# Editing a nanobody against a GIY-YIG nuclease family protein

Our target was a GIY-YIG nuclease family protein from Actinoplanes regularis.

Target sequence: MTDRRAADTDRLYALLGDLAARLGGTRHLPTTTSGLPSHGVYFFFEPAETRADGSPRVVRVGTHALTATSRATLRGRLAQHRGIIGGRFPGGGNHRGSIFRRHIGTALLASGNWEPAVAASWTAHRAGAAARAIEYSLERAVSARLVAMPLLWLPVPTAADRGRVERNSIALLSHRTGGIDSPSPLWLGRHAAAERVRTSGLWNVNHVDEPYDPAYLDLFAQLVDSTPTLVDRPTPPFE

Starting nanobody, numbered sequentially along the chain: EVQLVESGGGVVQPGGSLRLSCVASRIIVRDSWMAWYRQTPGNQRDWLATIVDSGLTKYADSVKGRFTVSRDNAKNTVYLQMNSLRPEDTALYYCRDGFRNYWGQGTLVTVSS

Co-folded model of the target and the binder:
Amino acid sequence: MTDRRAADTDRLYALLGDLAARLGGTRHLPTTTSGLPSHGVYFFFEPAETRADGSPRVVRVGTHALTATSRATLRGRLAQHRGIIGGRFPGGGNHRGSIFRRHIGTALLASGNWEPAVAASWTAHRAGAAARAIEYSLERAVSARLVAMPLLWLPVPTAADRGRVERNSIALLSHRTGGIDSPSPLWLGRHAAAERVRTSGLWNVNHVDEPYDPAYLDLFAQLVDSTPTLVDRPTPPFE
Amino acid sequence: EVQLVESGGGVVQPGGSLRLSCVASRIIVRDSWMAWYRQTPGNQRDWLATIVDSGLTKYADSVKGRFTVSRDNAKNTVYLQMNSLRPEDTALYYCRDGFRNYWGQGTLVTVSS
């Protein structure tokens, strides 16, 4: 029984390795438009967060467009997480449009020295121009964390398959349900306001208490096999 | 297509030092998470050290304070500086691209008098 979860986790990471090879490596926010599918499931990694064998540990799984009326794209979802590149608040963002940003911000507030007004504004339901100005330094810090996180995406054309891959990947990886990979002692998510983030080892709150279906890995493998191979980036000259 | 070529292995006495190199082709070391492992016959590969794309480093407890991972992005090369070597450090040493599961051929380090 315990051997099965370890074997299934190893299989997931092997499939992510195959995906990374097809994608020519990982991406970072902001990401290029080349090779970005309209729909998919994405996996974030975080500096210093590794599995016991030193390989990268997944810290967030996400997707989009799971409702019947949603017109959201993978590009749009990743742009919400990326934050604001230019304009009035360059390098900032809007955590009210991204629960991922919100979780990171709560963890930064708890682990650093922030003015009380920033903390009060971050947790408030309402936001006007004054609130965004107060939050700007924290939104920039959140964006800096997010752009440092490598990501992979799995093209997944149907909403049903996106839901199945996301739900089961979170359930398999969650430390709350017996996931085998512990977050590092210094993982920022240990300071998040959401208890499910702190204890699951993932920047996720949904599905972290669910059982996983091992058969979903067969779907995952099929989707990786269908992922187009991207052109490798050239290596630098040796001399 | 991706090639990782380790070098710098050899025979050293206990307490000695050695620097391993891993030259990469078809991947960009600066943009990757690069790691060092070692293996003795009949055993699984043991993780030693990782350098991430930002330059942050992480080490296994068994080598902290003795081994240092670094890189030279201009040469597309990763290094493992090994100090205070012990007989139990005798192994075949590999570098790896941590995301794409590419491995080098290994370089042999022997620590003996």

Every structure and binding effect here was computed, not measured.

## Lys58 to Met

Judged against the starting nanobody, our first parent sequence, the Lys58 to Met variant's predicted hold was firmer. In the binder's CDR2 loop, lysine had hydrogen-bonded to target Thr50 and the Ala48 backbone. Methionine gave up those bonds and rested against both residues, suggesting that this spot needed no positive charge. The edit was kept.

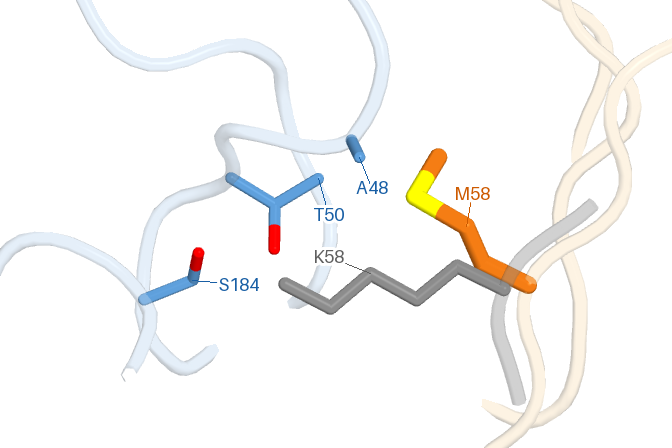
Lys58 to Met, with the old side chain gray, the new one orange, and target residues, including Ala48 and Thr50, blue. Only one of the repeated predictions is pictured each time, with dashes for its possible hydrogen bonds; some don't hold up in repeat predictions, and the text doesn't count them.

## Leu56 to Ile, Met58 to Ala, Arg100 to Ser, Tyr102 to Pro

Consider these edits in CDR2 and CDR3. Relative to the parent sequence, predicted affinity was greatly lowered. Binder Leu56 and Met58 had covered target Pro47, Ala48 and Thr50, while Arg100 lay against the target helix at Ala20 and Ala21. The variant had no reliable placement, and no single edit could be blamed.

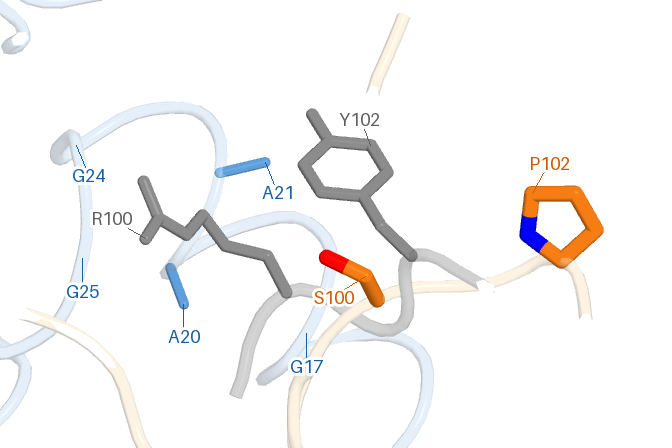
Arg100 to Ser and Tyr102 to Pro, with target Ala20, Ala21 and Gly24.

## Ile28 to Thr, Asp31 to Asn, Met58 to Lys, Gly98 to Asp

Here's the takeaway for this set: predicted binding deteriorated sharply. One edit restored the binder's original lysine, and the others replaced residues that had only grazed the target. With no trustworthy complex, the contacts left the loss unexplained.

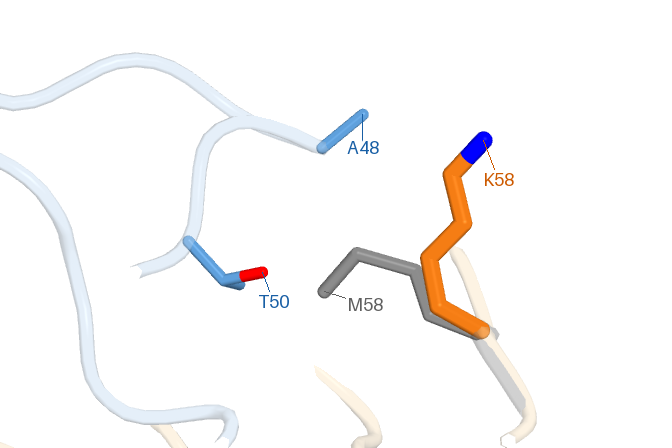
Met58 to Lys, laid onto the parent's pose beside target Ala48 and Thr50.

## Arg96 to Leu, Gly98 to Gln, Arg100 to Leu, Tyr102 to Asp

Against the parent sequence, this CDR3 variant's modelled hold was far looser. Leucine could not offer the side-chain hydrogen bond that binder Arg100 had made to the target's Gly24 backbone. That may have contributed, but four residues changed and the new arrangement was uncertain.

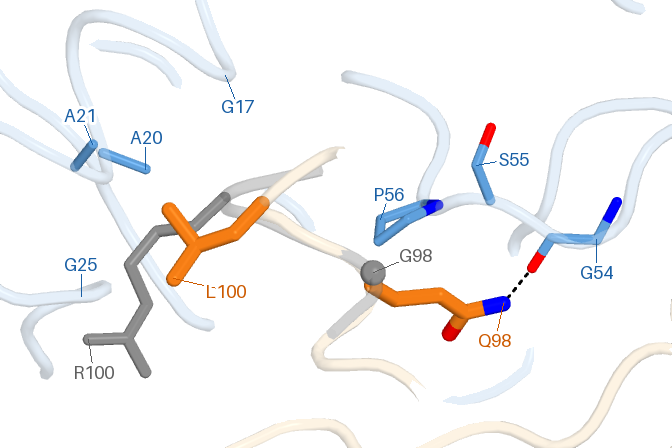
Arg100 to Leu and Gly98 to Gln, with target Ala20, Ala21, Ser55 and Pro56.

## Gly98 to Asp

Consider Gly98 to Asp alone. Computed affinity fell far below that of the parent sequence. The binder's glycine had brushed target Pro56, and the variant found no dependable position. Perhaps a short, negatively charged side chain sat poorly beside a target loop that already carried Asp53.

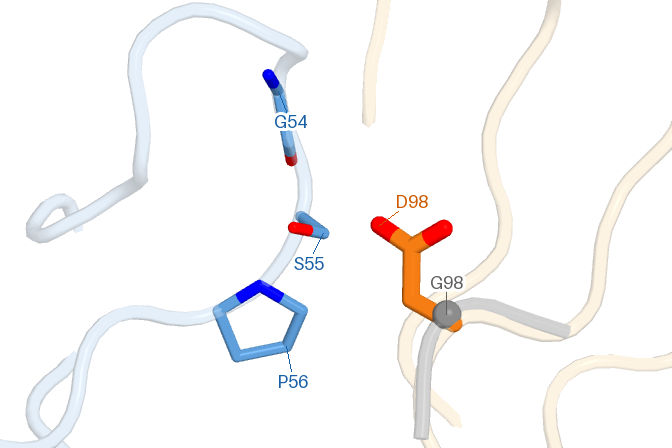
Gly98 to Asp, laid onto the parent's pose beside target Gly54, Ser55 and Pro56.

## Asp31 to Trp, Asp53 to Phe, Leu56 to Phe, Arg96 to Val

The takeaway for these hydrophobic replacements: predicted binding deteriorated severely. The binder's own Asp53 had hydrogen-bonded to target His28, which a phenylalanine side chain could not do. Three new aromatics might also have crowded the interface, though no reliable structure showed it.

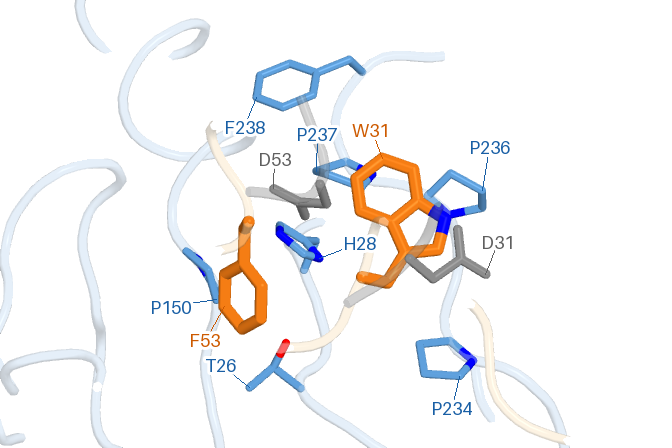
Asp31 to Trp and Asp53 to Phe, with target Thr26, His28 and Pro234.

## Arg100 to His

Judged against the parent sequence, the Arg100 to His variant's predicted hold was much looser. Histidine still met target Ala20 and Ala21, but lost the contact with Gly25 and the bond to the Gly24 backbone. Elsewhere, binder Trp33 traded target Pro150 for Glu49 and Thr50, and binder Leu56 left target Pro47. Arginine's length and hydrogen-bonding tip probably let it span both the helix and the following loop.

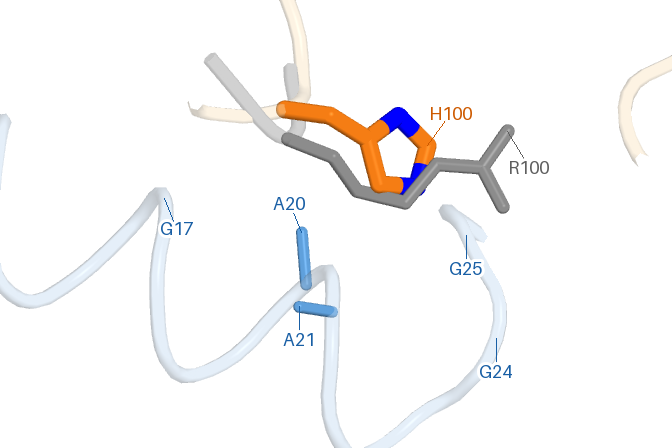
Arg100 to His, with target Ala20, Ala21, Gly24 and Gly25.

## Ile28 to Thr, Asp31 to Asn, Ser54 to Ile, Met58 to Gln

Consider these edits in CDR1 and CDR2. Relative to the parent sequence, predicted affinity was raised. Binder Asp31 had merely skimmed target Pro234, whereas Asn31 hydrogen-bonded to target Asp232 and the Arg233 backbone and, through its own backbone, to Thr26. The backbone of binder Thr28 also bonded to Asp232.

Binder Ile54 reached target Ala148 and Phe238, where serine had lacked a steady partner, and Gln58 restored a bond to the target's Ala48 backbone. Binder Arg96 gained a salt bridge with target Asp53, although Arg100 lost its bond to target Gly24. The credit could not be divided, and all four edits entered the parent sequence.

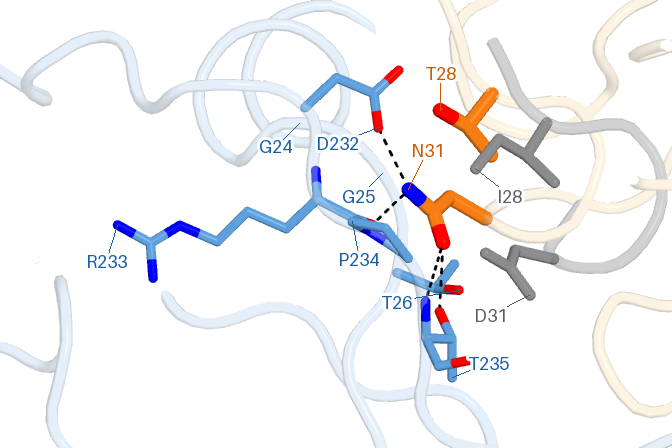
Asp31 to Asn and Ile28 to Thr, with target Thr26, Asp232 and Arg233.

## Phe99 to Gln

Here's the takeaway for Phe99 to Gln: modelled binding deteriorated greatly. This CDR3 ring had nestled among target Thr26, Phe45, Pro56 and Pro150. The variant could not be placed with confidence, plausibly because a polar amide was a poor filling for that largely hydrophobic pocket.

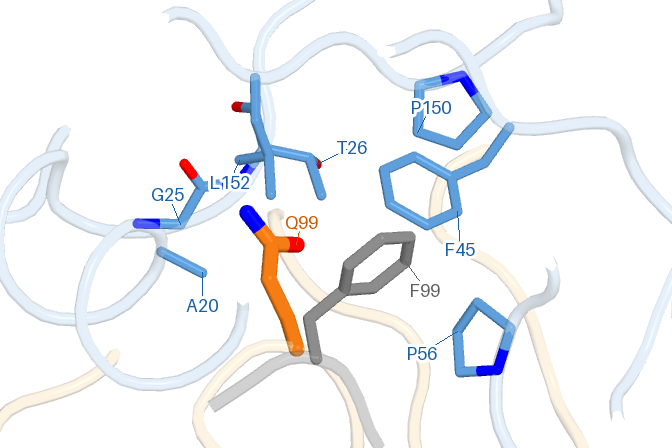
Phe99 to Gln, laid onto the parent's pose among target Thr26, Phe45, Pro56 and Pro150.

## Thr28 to Glu, Arg30 to Phe, Asn31 to Arg, Phe99 to Leu

Compared with the parent sequence, this variant's expected hold was far looser. Binder Glu28 gained a salt bridge with target Arg233, and Phe30 met target Pro236. However, binder Arg31 lost asparagine's side-chain bonds and put positive charge near target Arg27, while Leu99 stayed in the pocket but missed target Pro150. Either could have outweighed the gains.

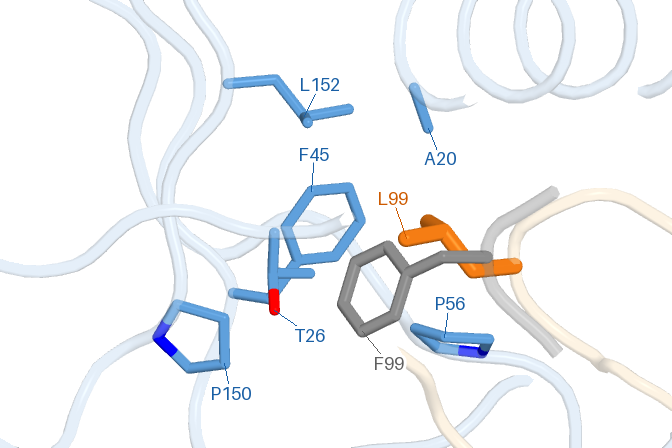
Phe99 to Leu, with target Ala20, Phe45, Pro56 and Pro150.

## Thr28 to Pro, Asn31 to Asp, Ile54 to Asp, Gln58 to Met

Consider this combination. Predicted affinity dropped steeply from that of the parent sequence. Binder positions 28 and 31 lost their hydrogen bonds, and Asp54 lost isoleucine's packing against target Ala148 and Phe238. Binder Met58 again lay against target Ala48 and Thr50, which apparently could not compensate.

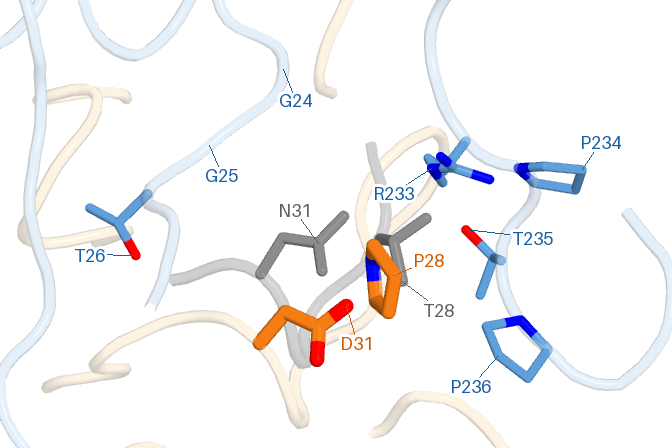
Asn31 to Asp and Thr28 to Pro, with target Thr26, Pro234 and Thr235.

## Thr28 to Asp, Gly98 to Gln

The takeaway for this pair: predicted binding improved. Binder Asp28 exchanged threonine's backbone bond to target Asp232 for one to the Thr235 backbone, and leaned against Arg233 and Pro234. Binder Gln98 settled onto target Ser55 and Pro56, which glycine had only brushed, and bonded to the Gly54 backbone. Binder Arg100 also regained its bond to target Gly24.

Position 98 thus seemed to have room for a side chain, so aspartate's earlier trouble there was more likely charge or geometry than bulk. Neither edit was tested alone, and both joined the parent sequence.

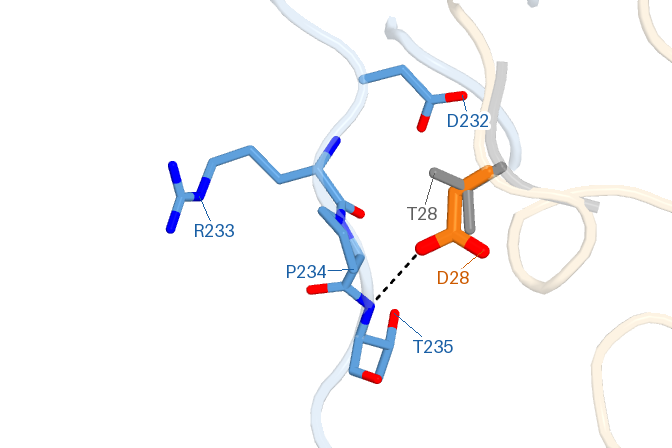
Thr28 to Asp, with target Asp232 through Thr235.

## Arg100 to Lys, Tyr102 to Gln

Judged against the new parent sequence, this variant's computed hold was much looser. Binder Arg100 had by now added a salt bridge with target Asp232, while Tyr102 only grazed target Ala21. Lysine kept the charge but lacked arginine's broad hydrogen-bonding group. That was a possible cause, though with two edits and no dependable complex it remained unproven.

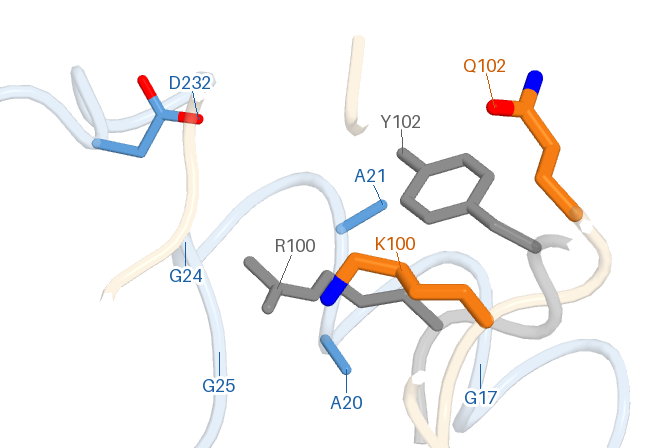
Arg100 to Lys and Tyr102 to Gln, with target Ala21, Gly24 and Asp232.

## Arg26 to Ser, Asp28 to Glu, Gln58 to Pro, Arg96 to His

Consider these edits across all three binder loops. Relative to the parent sequence, predicted affinity was sharply lowered. Proline could not reproduce Gln58's bond to target Ala48, and histidine probably weakened the salt bridge with target Asp53. The variant's position was too uncertain to check either idea.

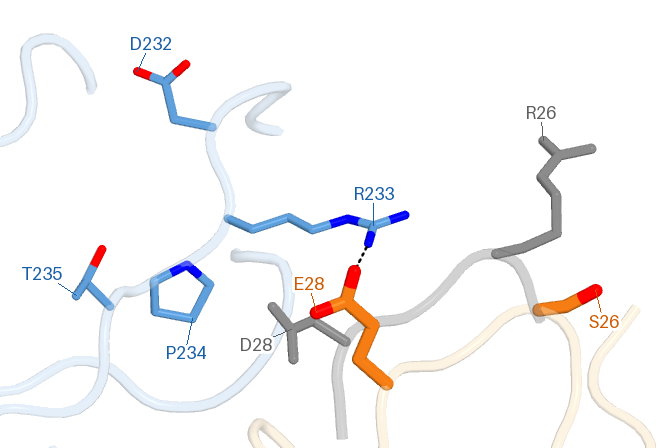
Asp28 to Glu and Arg26 to Ser, with target Asp232 through Thr235.

## Ile54 to Asp, Phe99 to Val, Arg100 to Phe, Tyr102 to Trp

Here's the takeaway for this group: predicted binding deteriorated heavily. The edits put a charge where binder Ile54 had met target Ala148, shrank the pocket-filling residue at 99, and removed arginine's polar tip at 100. No credible pose emerged, and any of these might have contributed.

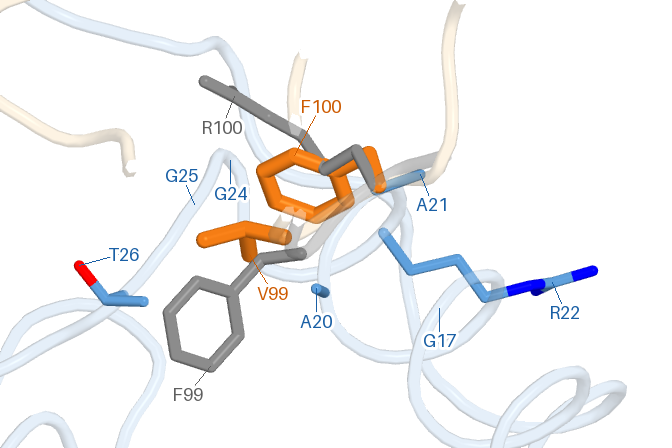
Phe99 to Val and Arg100 to Phe, laid onto the parent's pose beside target Ala20, Ala21 and Thr26.

## What the predictions favored

The best design came from the trial pairing Thr28 to Asp with Gly98 to Gln. It differed from the start by Ile28 to Asp, Asp31 to Asn, Ser54 to Ile, Lys58 to Gln and Gly98 to Gln. Its predicted binding was far better than the start's, with a confidently modelled interface.

Final sequence: EVQLVESGGGVVQPGGSLRLSCVASRIDVRNSWMAWYRQTPGNQRDWLATIVDIGLTQYADSVKGRFTVSRDNAKNTVYLQMNSLRPEDTALYYCRDQFRNYWGQGTLVTVSS

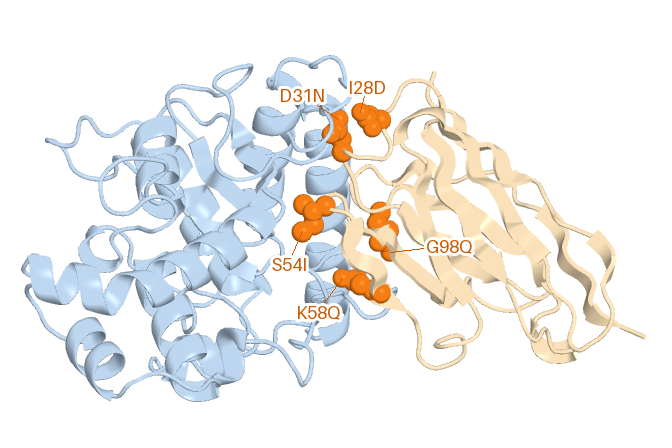
The final complex, with the target pale blue, the binder pale orange, and side chains that differ from the start as orange spheres.

The predictions most clearly favored two CDR3 anchors: phenylalanine at 99 in the target's hydrophobic pocket, and arginine at 100 across target Ala20, Ala21, Gly24 and Gly25. Binder Trp33, Tyr37 and Trp47 also lined the interface but were never varied.

On evidence from combined edits, they favored short polar side chains at binder 28 and 31, facing the target's tail around Thr235, and a hydrophobic one at 54, against target Ala148. Glutamines at 58 and 98 supplied bonds to the target backbone, and Arg96 paired with target Asp53.

They disfavored aspartate at binder 98, glutamine at 99 and histidine at 100, each tested alone. Every other variant replacing Phe99 or Arg100 also fared much worse, even with conservative substitutes, although those carried additional edits.